Editing an antibody Fv against a DUF5659 domain-containing protein

The target was a DUF5659 domain-containing protein from Lachnospiraceae.

Target sequence: MVSSNITGKKYDPASVAYIANIKQSYLYLRNNANLLDILYTNTKSGSLVFVFEKNDQLKELYELWNRHELV

Starting Fv, with the heavy chain (HC) and light chain (LC) each numbered sequentially: VH: EVQLVESGGGLVKPGGSLRLSCAASGFTFSDYSMNWVRQAPGKGLEWVGRIESKARGSPTDYAAPVKGRFTISRDDSKNTLYLQMNSLKSEDTAVYYCTTRIADEEEFRLSDYWGQGTLVTVSS VL: QSVLTQPPSVSGAPGQRVTISCTGSSSNMRPSSLVYWYQQLPGTAPKLIIYGNSNRPSGVPDRFSASKSGPSASLAITGLQAEDEADYYCQSSGKKNPKAYVFGTGTKVTVL

Folding the sequences together gives this model.
């Protein structure tokens, strides 16, 4: 279990989805996905990674995202 | 203007085969998943299956009643979706629609598009 | 049998409000599932009128509205007009197969 300094939530790092794509993360949030954390990666670009609870809702959003149907 | 036009419906005997086509225009066909939905006369809508976009490798998914008998394919160079139906049964009698959803990412809105449908009758 | 339950019919006079329920079991529709609504006018293909529980495509009048509470969804039509006489279907993804579309049983709206 880890605790997020961003959201204050606790989560198992092995049981979550890590999303680096900003548009995907925005659309997930727009559709009420449960955000657990935001991580800063030490890449050349300095990317953010959004951490979402893996649940049935996220599976549905993932399928819509892949079909270009998520808005 | 987006258009979808189904063709290839007709009368077929049980155990027979039929191939439906869906001609697409007015959008970048290869970017979108495509669905087949059927409607038996006087009945409700039933999802048949889907083929994903070219960029996703065009994987297919099927409803249980048709799995193993129906095959969805696409020819992106011809902007055409296909439904190959084998081992047809009387319960496959329906109007078959092709349909897709298209996102307007600038306004964050979704629209759908359907063809007019093509009738498949499976009867002795 | 994956299906969403709707009343077979509802009716109202012009100008009235009608509502259509759409209910799934926990095995068919989750509290978090996204629900879509379709209108099918007689002799035509279906048309999407609600997506993502409550959003309208362009061109759909705001007298069509929808909401979702847990495994139950509802479509409302206010200011009922003769042109609203149609069949209405809800649709969600399947719980067991999130790639599948699961349609409702359909509701015929009659304008008196």
């Amino acid at each position: 279990m880890v605790s997020s300094n961003i959201t204050g939530k606790k989560y198992d790092p092995a049981s979550v989805a890590y999303i680096a794509n900003i548009k995907q993360s925005y659309l997930y949030l727009r559709n009420n996905a449960n955000l657990l954390d935001i991580l800063y990666t030490n890449t050349k670009s300095g990317s953010l990674v959004f951490v979402f609870e893996k649940n049935d809702q996220l599976k549905e959003l993932y399928e819509l995202w892949n079909r270009h149907e998520l808005v | 203007e987006v258009q979808l036009v189904e063709s290839g419906g007709g009368l077929v005997k049980p155990g027979g085969s039929l191939r439906l086509s869906c001609a697409a225009s007015g959008f970048t066909f290869s970017d979108y998943s495509m669905n087949w939905v059927r409607q038996a006369p006087g009945k409700g809508l039933e999802w048949v299956g889907r083929i994903e976009s070219k960029a996703r490798g065009s994987p297919t998914d099927y409803a249980a009643p048709v799995k193993g008998r129906f095959t969805i394919s696409r020819d992106d160079s011809k902007n055409t979706l296909y439904l190959q139906m084998n081992s047809l049964k009387s319960e496959d009698t329906a109007v078959y629609y092709c349909t897709t959803r298209i996102a307007d990412e600038e306004e964050f809105r979704l629209s759908d598009y359907w063809g007019q449908g093509t009738l498949v009758t499976v009867s002795s | 049998q994956s299906v969403l339950t709707q009343p077979p019919s509802v009716s109202g006079a012009p100008g009235q409000r009608v509502t259509i329920s759409c209910t799934g079991s926990s095995s068919n529709m989750r509290p978090s599932s996204l629900v879509y609504w379709y209108q099918q006018l007689p002799g035509t293909a279906p048309k999407l009128i609600i997506y993502g529980n409550s959003n309208r495509p362009s061109g759909v009048p705001d007298r069509f509205s929808a909401s979702k509470s847990g495994p139950s969804a509802s479509l409302a039509i206010t200011g009922l007009q003769a042109e609203d006489e149609a069949d209405y279907y809800c649709q969600s993804s399947g719980k067991k197969n999130p790639k599948a579309y699961v349609f409702g049983t359909g509701t015929k709206v009659t304008v008196l």

All structures, and whether each edit helped or hurt binding, were computed predictions that no experiment confirmed.

1. The first candidate had arginine in place of HC Ile102, a CDR-H3 residue with no consistent contact with the target. The edit was predicted to be neutral, and the starting design remained the parent. The arginine only grazed His68 in the target's C-terminal loop, while HC Arg56 gained a salt bridge to target Glu63. The longer side chain could reach the target, but apparently too loosely to matter in this setting.

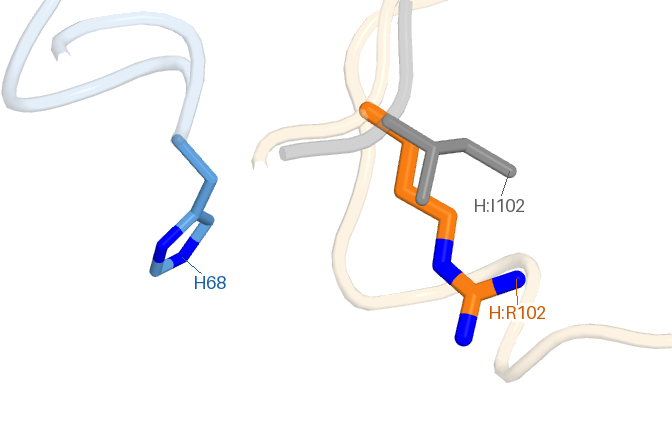
Arginine in place of HC Ile102 near target His68, with the old side chain in gray, the new one in orange and target residues in blue. Only one of the repeated predictions is pictured each time, with dashes for its possible hydrogen bonds; the text goes by what most predictions agree on, which may be fewer bonds.

2. Glycine was put in place of HC Phe108, also in CDR-H3. The phenylalanine lay against Tyr26, Leu27 and Arg30 on a target helix, and its backbone hydrogen-bonded to that arginine. Predicted affinity was essentially unchanged, and the edit was dropped. Glycine lost the packing but kept the backbone hydrogen bond, which needs no side chain. The ring probably contributed less than its contacts suggested.

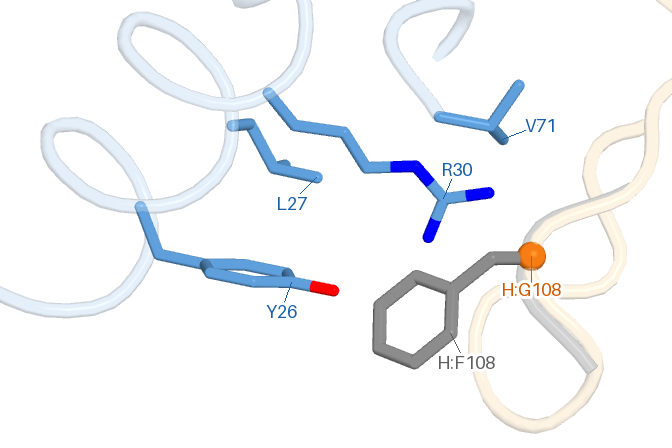
Glycine in place of HC Phe108, with target Tyr26, Leu27, Arg30 and Val71.

3. Next came methionine in place of HC Arg109, a CDR-H3 residue that only brushed Val71, the target's last residue. This candidate scored level with the parent and was not kept. Methionine made the same glancing contact, so the positive charge seemed to do little for the interface here.

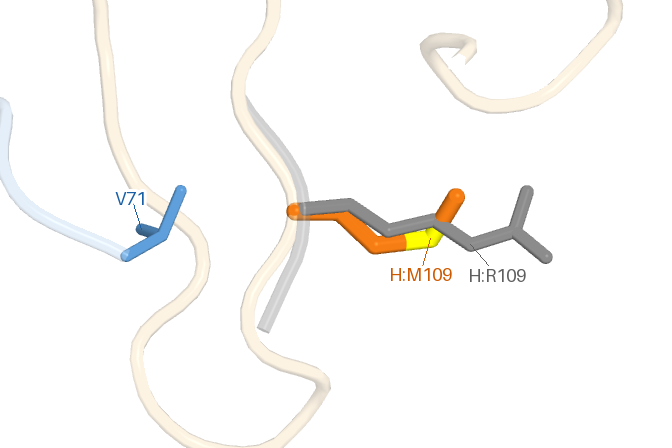
Methionine in place of HC Arg109, beside target Val71.

4. In CDR-L1, methionine was tried in place of LC Leu34, which rested on target Glu60 and hydrogen-bonded to it through the backbone. The prediction was neutral, so leucine stayed. Methionine preserved both interactions and also reached target Asn31 and Leu64. There was evidently room for a longer hydrophobic side chain, though the cost of ordering a more flexible one may have offset the added packing.

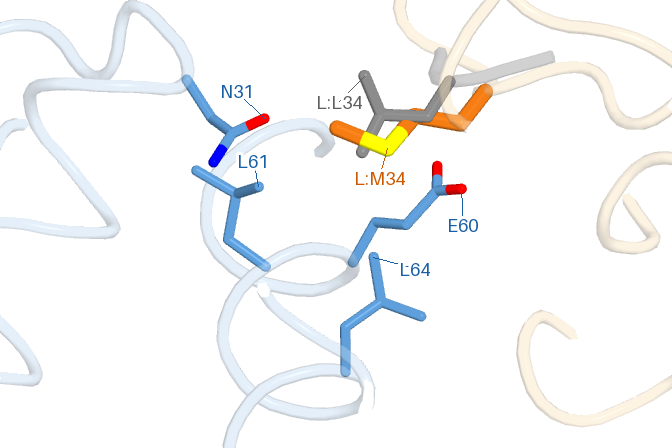
Methionine in place of LC Leu34, among target Asn31, Glu60, Leu61 and Leu64.

5. This candidate carried aspartate in place of LC Ser32, a CDR-L1 residue that sat against Gln57 on a target helix. Predicted affinity increased, and the candidate became the parent. Aspartate also sat against Gln57 and formed no new hydrogen bond or salt bridge with the target, so the contacts did not explain the gain. A carboxylate might have steadied the loop, but that was only conjecture.

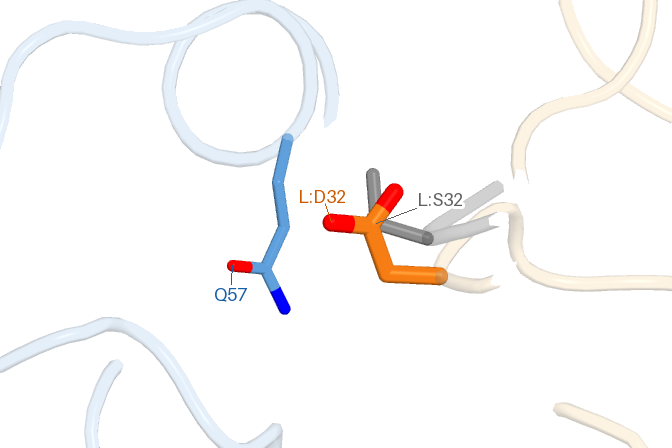
Aspartate in place of LC Ser32, next to target Gln57.

6. Glycine in place of HC Phe108 was tested on the parent containing LC Asp32, where the ring still covered target Tyr26, Leu27 and Arg30. The edit was predicted to be neutral and was left behind. Glycine made only faint contact with target Arg30 and Val71, and HC Glu105 stopped packing against target Lys23. Contact with this helix thus appeared dispensable to a fair degree.

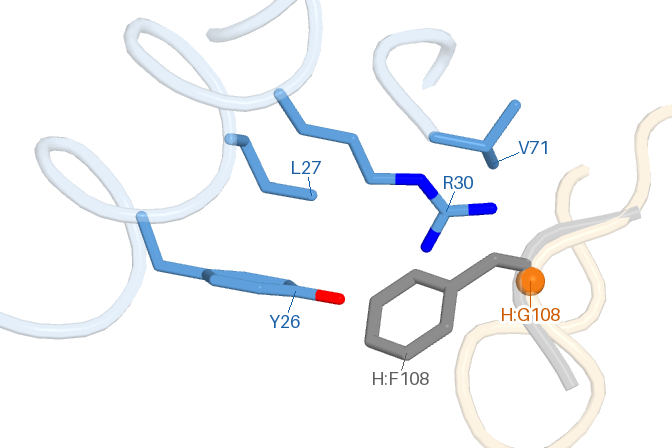
Glycine in place of HC Phe108, shown against target Tyr26, Leu27, Arg30 and Val71.

7. In CDR-H2, tyrosine was introduced in place of HC Glu52. The glutamate packed against target Arg67 and lay close to target Glu63, which carried the same charge. Predicted affinity was higher, and tyrosine was carried forward with LC Asp32. It kept the contact with Arg67 and hydrogen-bonded to Glu63, while HC Arg56 picked up a hydrogen bond to the backbone of target Asn66. The likely reason was that a repulsion had been exchanged for an attraction: the neutral hydroxyl can donate to a carboxylate, and the ring offers a flat surface to an arginine. This one edit could not separate removal of the charge from addition of the hydrogen bond.

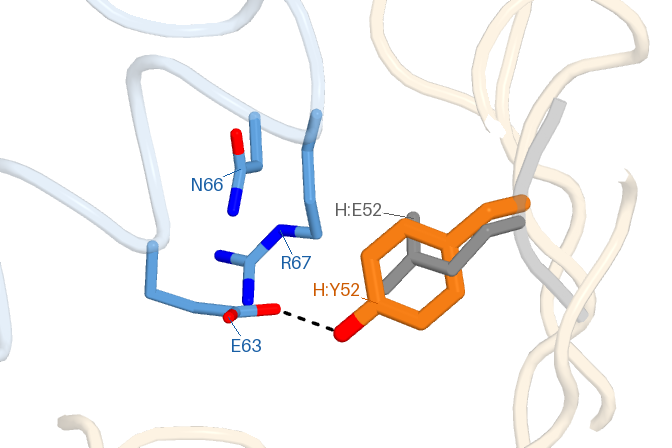
Tyrosine in place of HC Glu52, with target Glu63, Asn66 and Arg67.

8. The new parent then received glycine in place of HC Phe108, whose ring now touched target Val71 as well as Tyr26, Leu27 and Arg30. The candidate scored about the same as the parent, which was retained. Glycine hardly met the target, but its neighbors made new contacts: HC Ala103 with target Glu69, HC Glu105 with Leu27, and HC Leu110 with Val71. HC Arg56 lost its hydrogen bond to the target backbone. The rest of CDR-H3 may have compensated for the missing ring.

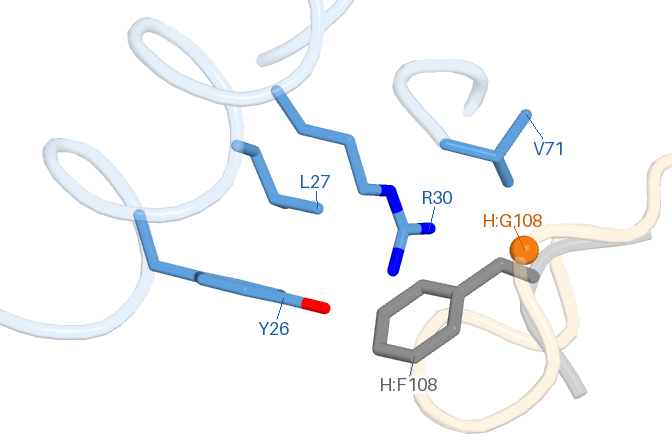
Glycine in place of HC Phe108, viewed with target Tyr26, Leu27, Arg30 and Val71.

9. Asparagine went in place of HC Arg56, the CDR-H2 residue that hydrogen-bonded to the backbone of target Asn66. No real change in affinity was predicted, and arginine was kept. Asparagine also hydrogen-bonded to that backbone, as its amide is well able to do. Neither the length nor the charge of arginine seemed necessary.

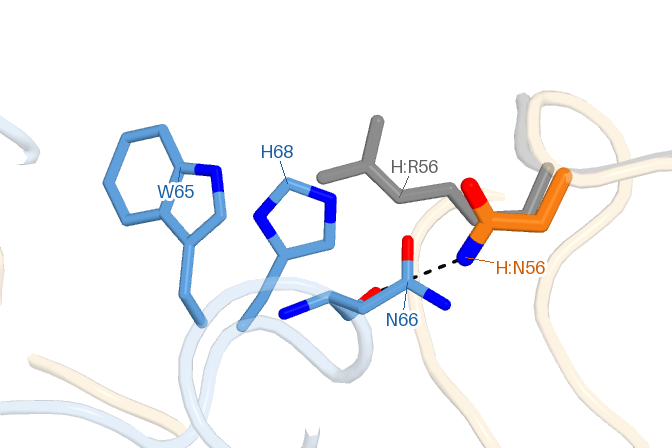
Asparagine in place of HC Arg56, near target Trp65, Asn66 and His68.

10. In CDR-L3, the edit was arginine in place of LC Lys99, which lay against target Glu63. It was predicted to be neutral and was not adopted. Arginine lay against Glu63 in turn. Both side chains are long and positively charged, which probably made them equivalent beside this acidic residue.

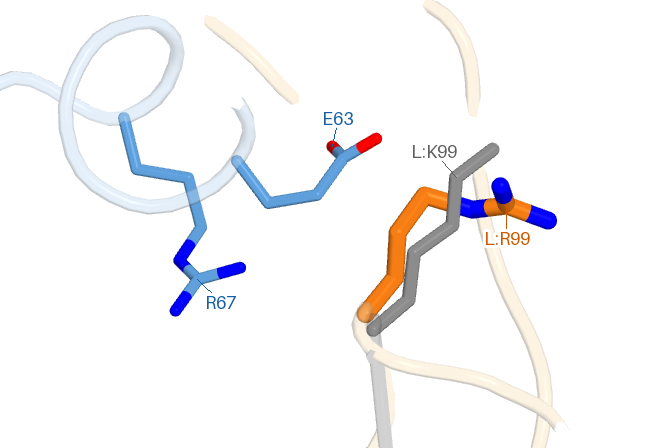
Arginine in place of LC Lys99, with target Glu63 and Arg67.

11. Another candidate had leucine in place of HC Arg56, the hydrogen-bond donor to the backbone of target Asn66. Predicted affinity stayed about where it was, and so did the parent. Leucine simply rested against Asn66, since its side chain cannot hydrogen-bond. Together with the asparagine result, this suggested a tolerant position at which the hydrogen bond was worth little or was easily replaced by packing.

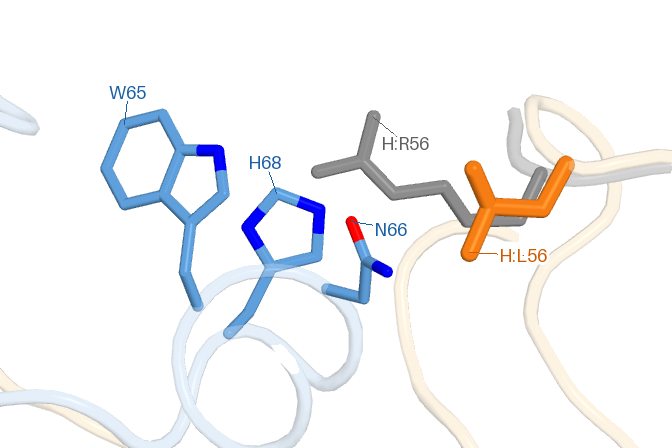
Leucine in place of HC Arg56, near target Trp65, Asn66 and His68.

12. Valine was tried in place of HC Phe108, which contacted target Tyr26, Leu27, Arg30 and Val71. The outcome was a predicted tie, and valine was discarded. The smaller side chain just skimmed Arg30 and Val71, and HC Leu110 came to pack against the latter. The salt bridge to target Lys23 passed from HC Glu105 to HC Glu107. The loop seemed able to serve that lysine with either glutamate, which may have helped it absorb the edit.

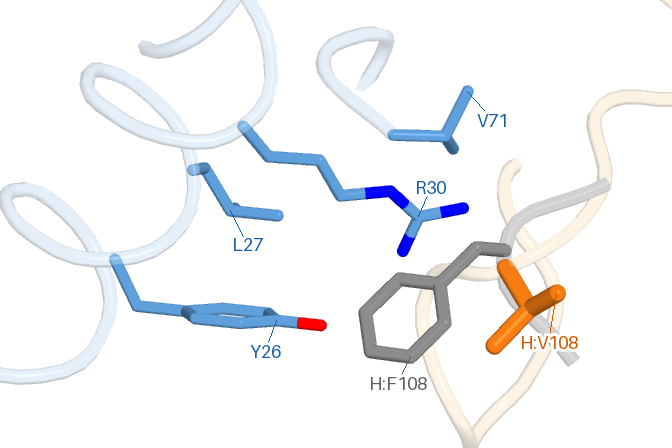
Valine in place of HC Phe108, with target Tyr26, Leu27, Arg30 and Val71.

13. This candidate had tyrosine in place of HC Glu105, the CDR-H3 residue that formed the parent's salt bridge to target Lys23. It scored alongside the parent and went no further. Tyrosine spread over target Lys23, Leu27, Leu70 and Val71 and hydrogen-bonded to the backbone of Leu70, while HC Arg56 lost its bond to target Asn66. An aromatic side chain suits this largely hydrophobic patch, but its new contacts probably only balanced those given up.

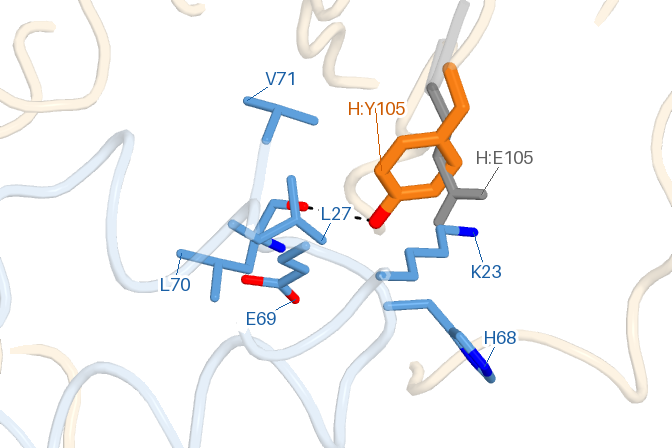
Tyrosine in place of HC Glu105, among target Lys23, Leu27, His68, Glu69, Leu70 and Val71.

14. Arginine in place of HC Ile102 was tested on the parent carrying LC Asp32 and HC Tyr52, where the isoleucine still had no stable target contact. The edit was predicted to be beneficial, and the candidate became the parent. Arginine now packed against target His68, and neighboring HC Ala103 formed a backbone-to-backbone hydrogen bond with that histidine. HC Glu107 took over the salt bridge to target Lys23 from HC Glu105, and HC Phe108 drew away from target Tyr26 and Leu27. The gain plausibly came from CDR-H3 settling against the target's C-terminal loop. Since the same edit had been neutral in the starting design, its value appeared to depend on one or both of the intervening edits.

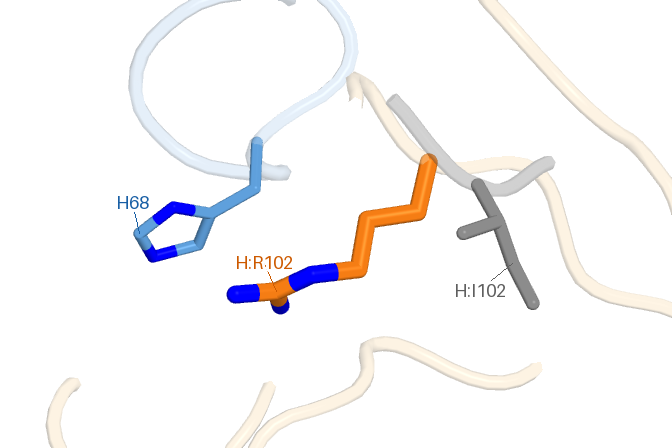
Arginine in place of HC Ile102, beside target His68.

15. In CDR-L1, threonine was put in place of LC Arg30, which lay across target Asp56 and Gln57 and formed a salt bridge with target Glu60. Predicted affinity decreased sharply, and the edit was rejected. Threonine made no lasting contact with the target. CDR-H3 changed too: HC Arg102 left target His68, the salt bridge to target Lys23 returned from HC Glu107 to HC Glu105, and HC Phe108 regained target Tyr26. Most likely, a short neutral side chain could neither reach this acidic patch nor complement its charge, although the lost His68 contact may have added to the cost.

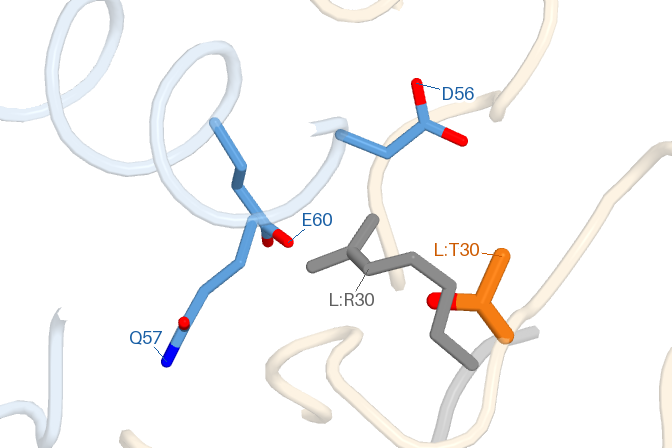
Threonine in place of LC Arg30, with target Asp56, Gln57 and Glu60.

16. Glutamate was introduced in place of LC Lys99, the CDR-L3 residue lying against target Glu63. The candidate scored far below the parent and was set aside. Glutamate still touched Glu63, bringing like charges together. HC Arg102 lost target His68, and HC Glu107 lost its salt bridge to target Lys23. New contacts from HC Ser33 to target Arg67, HC Arg56 to Asn66 and HC Glu105 to Lys23 did not make up the difference. Because arginine had been tolerated at this position, charge repulsion was the likeliest cause.

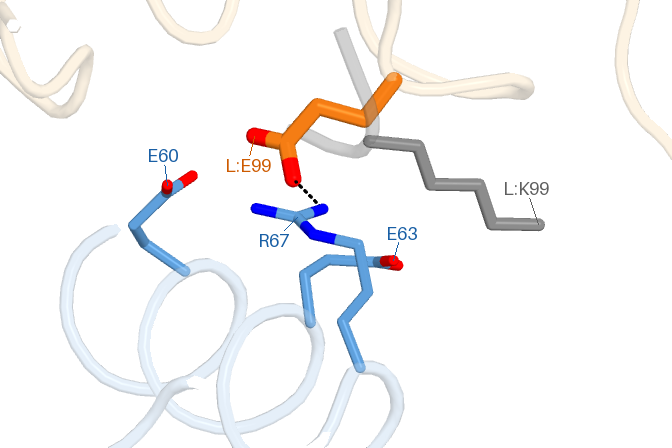
Glutamate in place of LC Lys99, with target Glu60, Glu63 and Arg67.

17. Tyrosine was tried in place of HC Phe108, which in this parent made only light contact with target Tyr26, Arg30 and Val71. The edit was predicted to be neutral, and phenylalanine remained. Tyrosine packed against Arg30 to no evident advantage. With glycine and valine also neutral, the side chain at this position seemed to matter little.

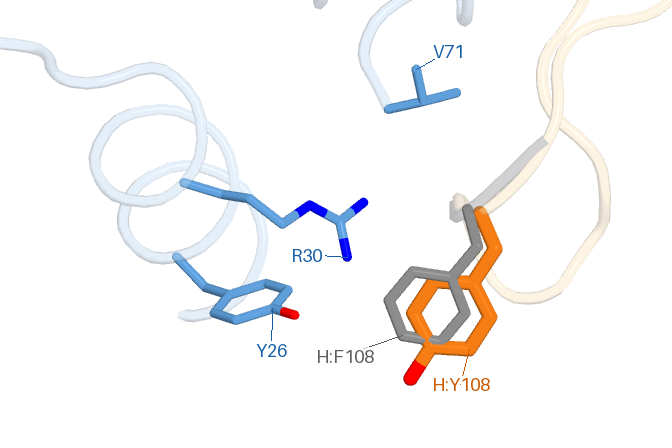
Tyrosine in place of HC Phe108, with target Tyr26, Arg30 and Val71.

The best design was candidate 14, which combined aspartate in place of LC Ser32, tyrosine in place of HC Glu52 and arginine in place of HC Ile102. Its predicted affinity was far higher than that of the starting design, and its interface was modelled with confidence.

Final sequence: VH: EVQLVESGGGLVKPGGSLRLSCAASGFTFSDYSMNWVRQAPGKGLEWVGRIYSKARGSPTDYAAPVKGRFTISRDDSKNTLYLQMNSLKSEDTAVYYCTTRRADEEEFRLSDYWGQGTLVTVSS VL: QSVLTQPPSVSGAPGQRVTISCTGSSSNMRPDSLVYWYQQLPGTAPKLIIYGNSNRPSGVPDRFSASKSGPSASLAITGLQAEDEADYYCQSSGKKNPKAYVFGTGTKVTVL

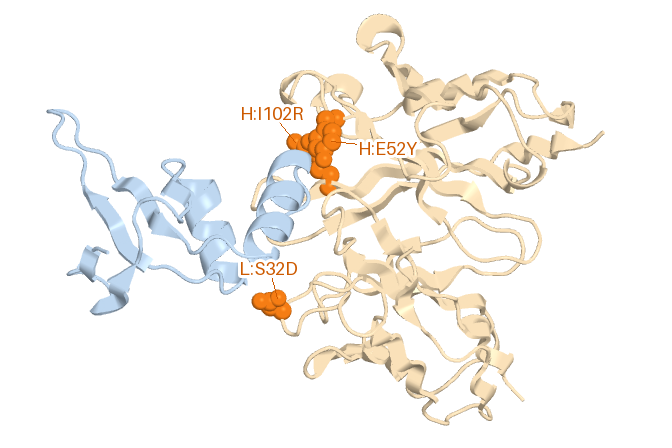
The whole final complex, with the target in pale blue, the binder in pale orange and side chains that differ from the start as orange spheres.

The predictions favored, above all, a binder that complemented the acidic helical face formed by target Asp56, Glu60 and Glu63. That meant a long, positive side chain at LC position 30, where arginine paired with Glu60, and lysine or arginine at LC position 99 beside Glu63. At HC position 52 they favored tyrosine, which hydrogen-bonded to Glu63 while packing against target Asn66 and Arg67. Aspartate was preferred to serine at LC position 32, next to target Gln57, for reasons the contacts left open, so acidic residues were not unwelcome everywhere.

At the target's C-terminal loop, the predictions favored arginine at HC position 102 against His68, though only with the other retained edits present. HC Arg101, HC Leu110 and LC Tyr101 engaged target Glu69, and LC Tyr51 met Val71, but these residues were never varied and their importance remained untested. HC positions 56, 105, 108 and 109 and LC position 34 accepted the replacements tried, and extra packing there brought no predicted gain. The things to avoid were a negative charge beside target Glu63 and a short, uncharged residue where LC Arg30 reached Glu60.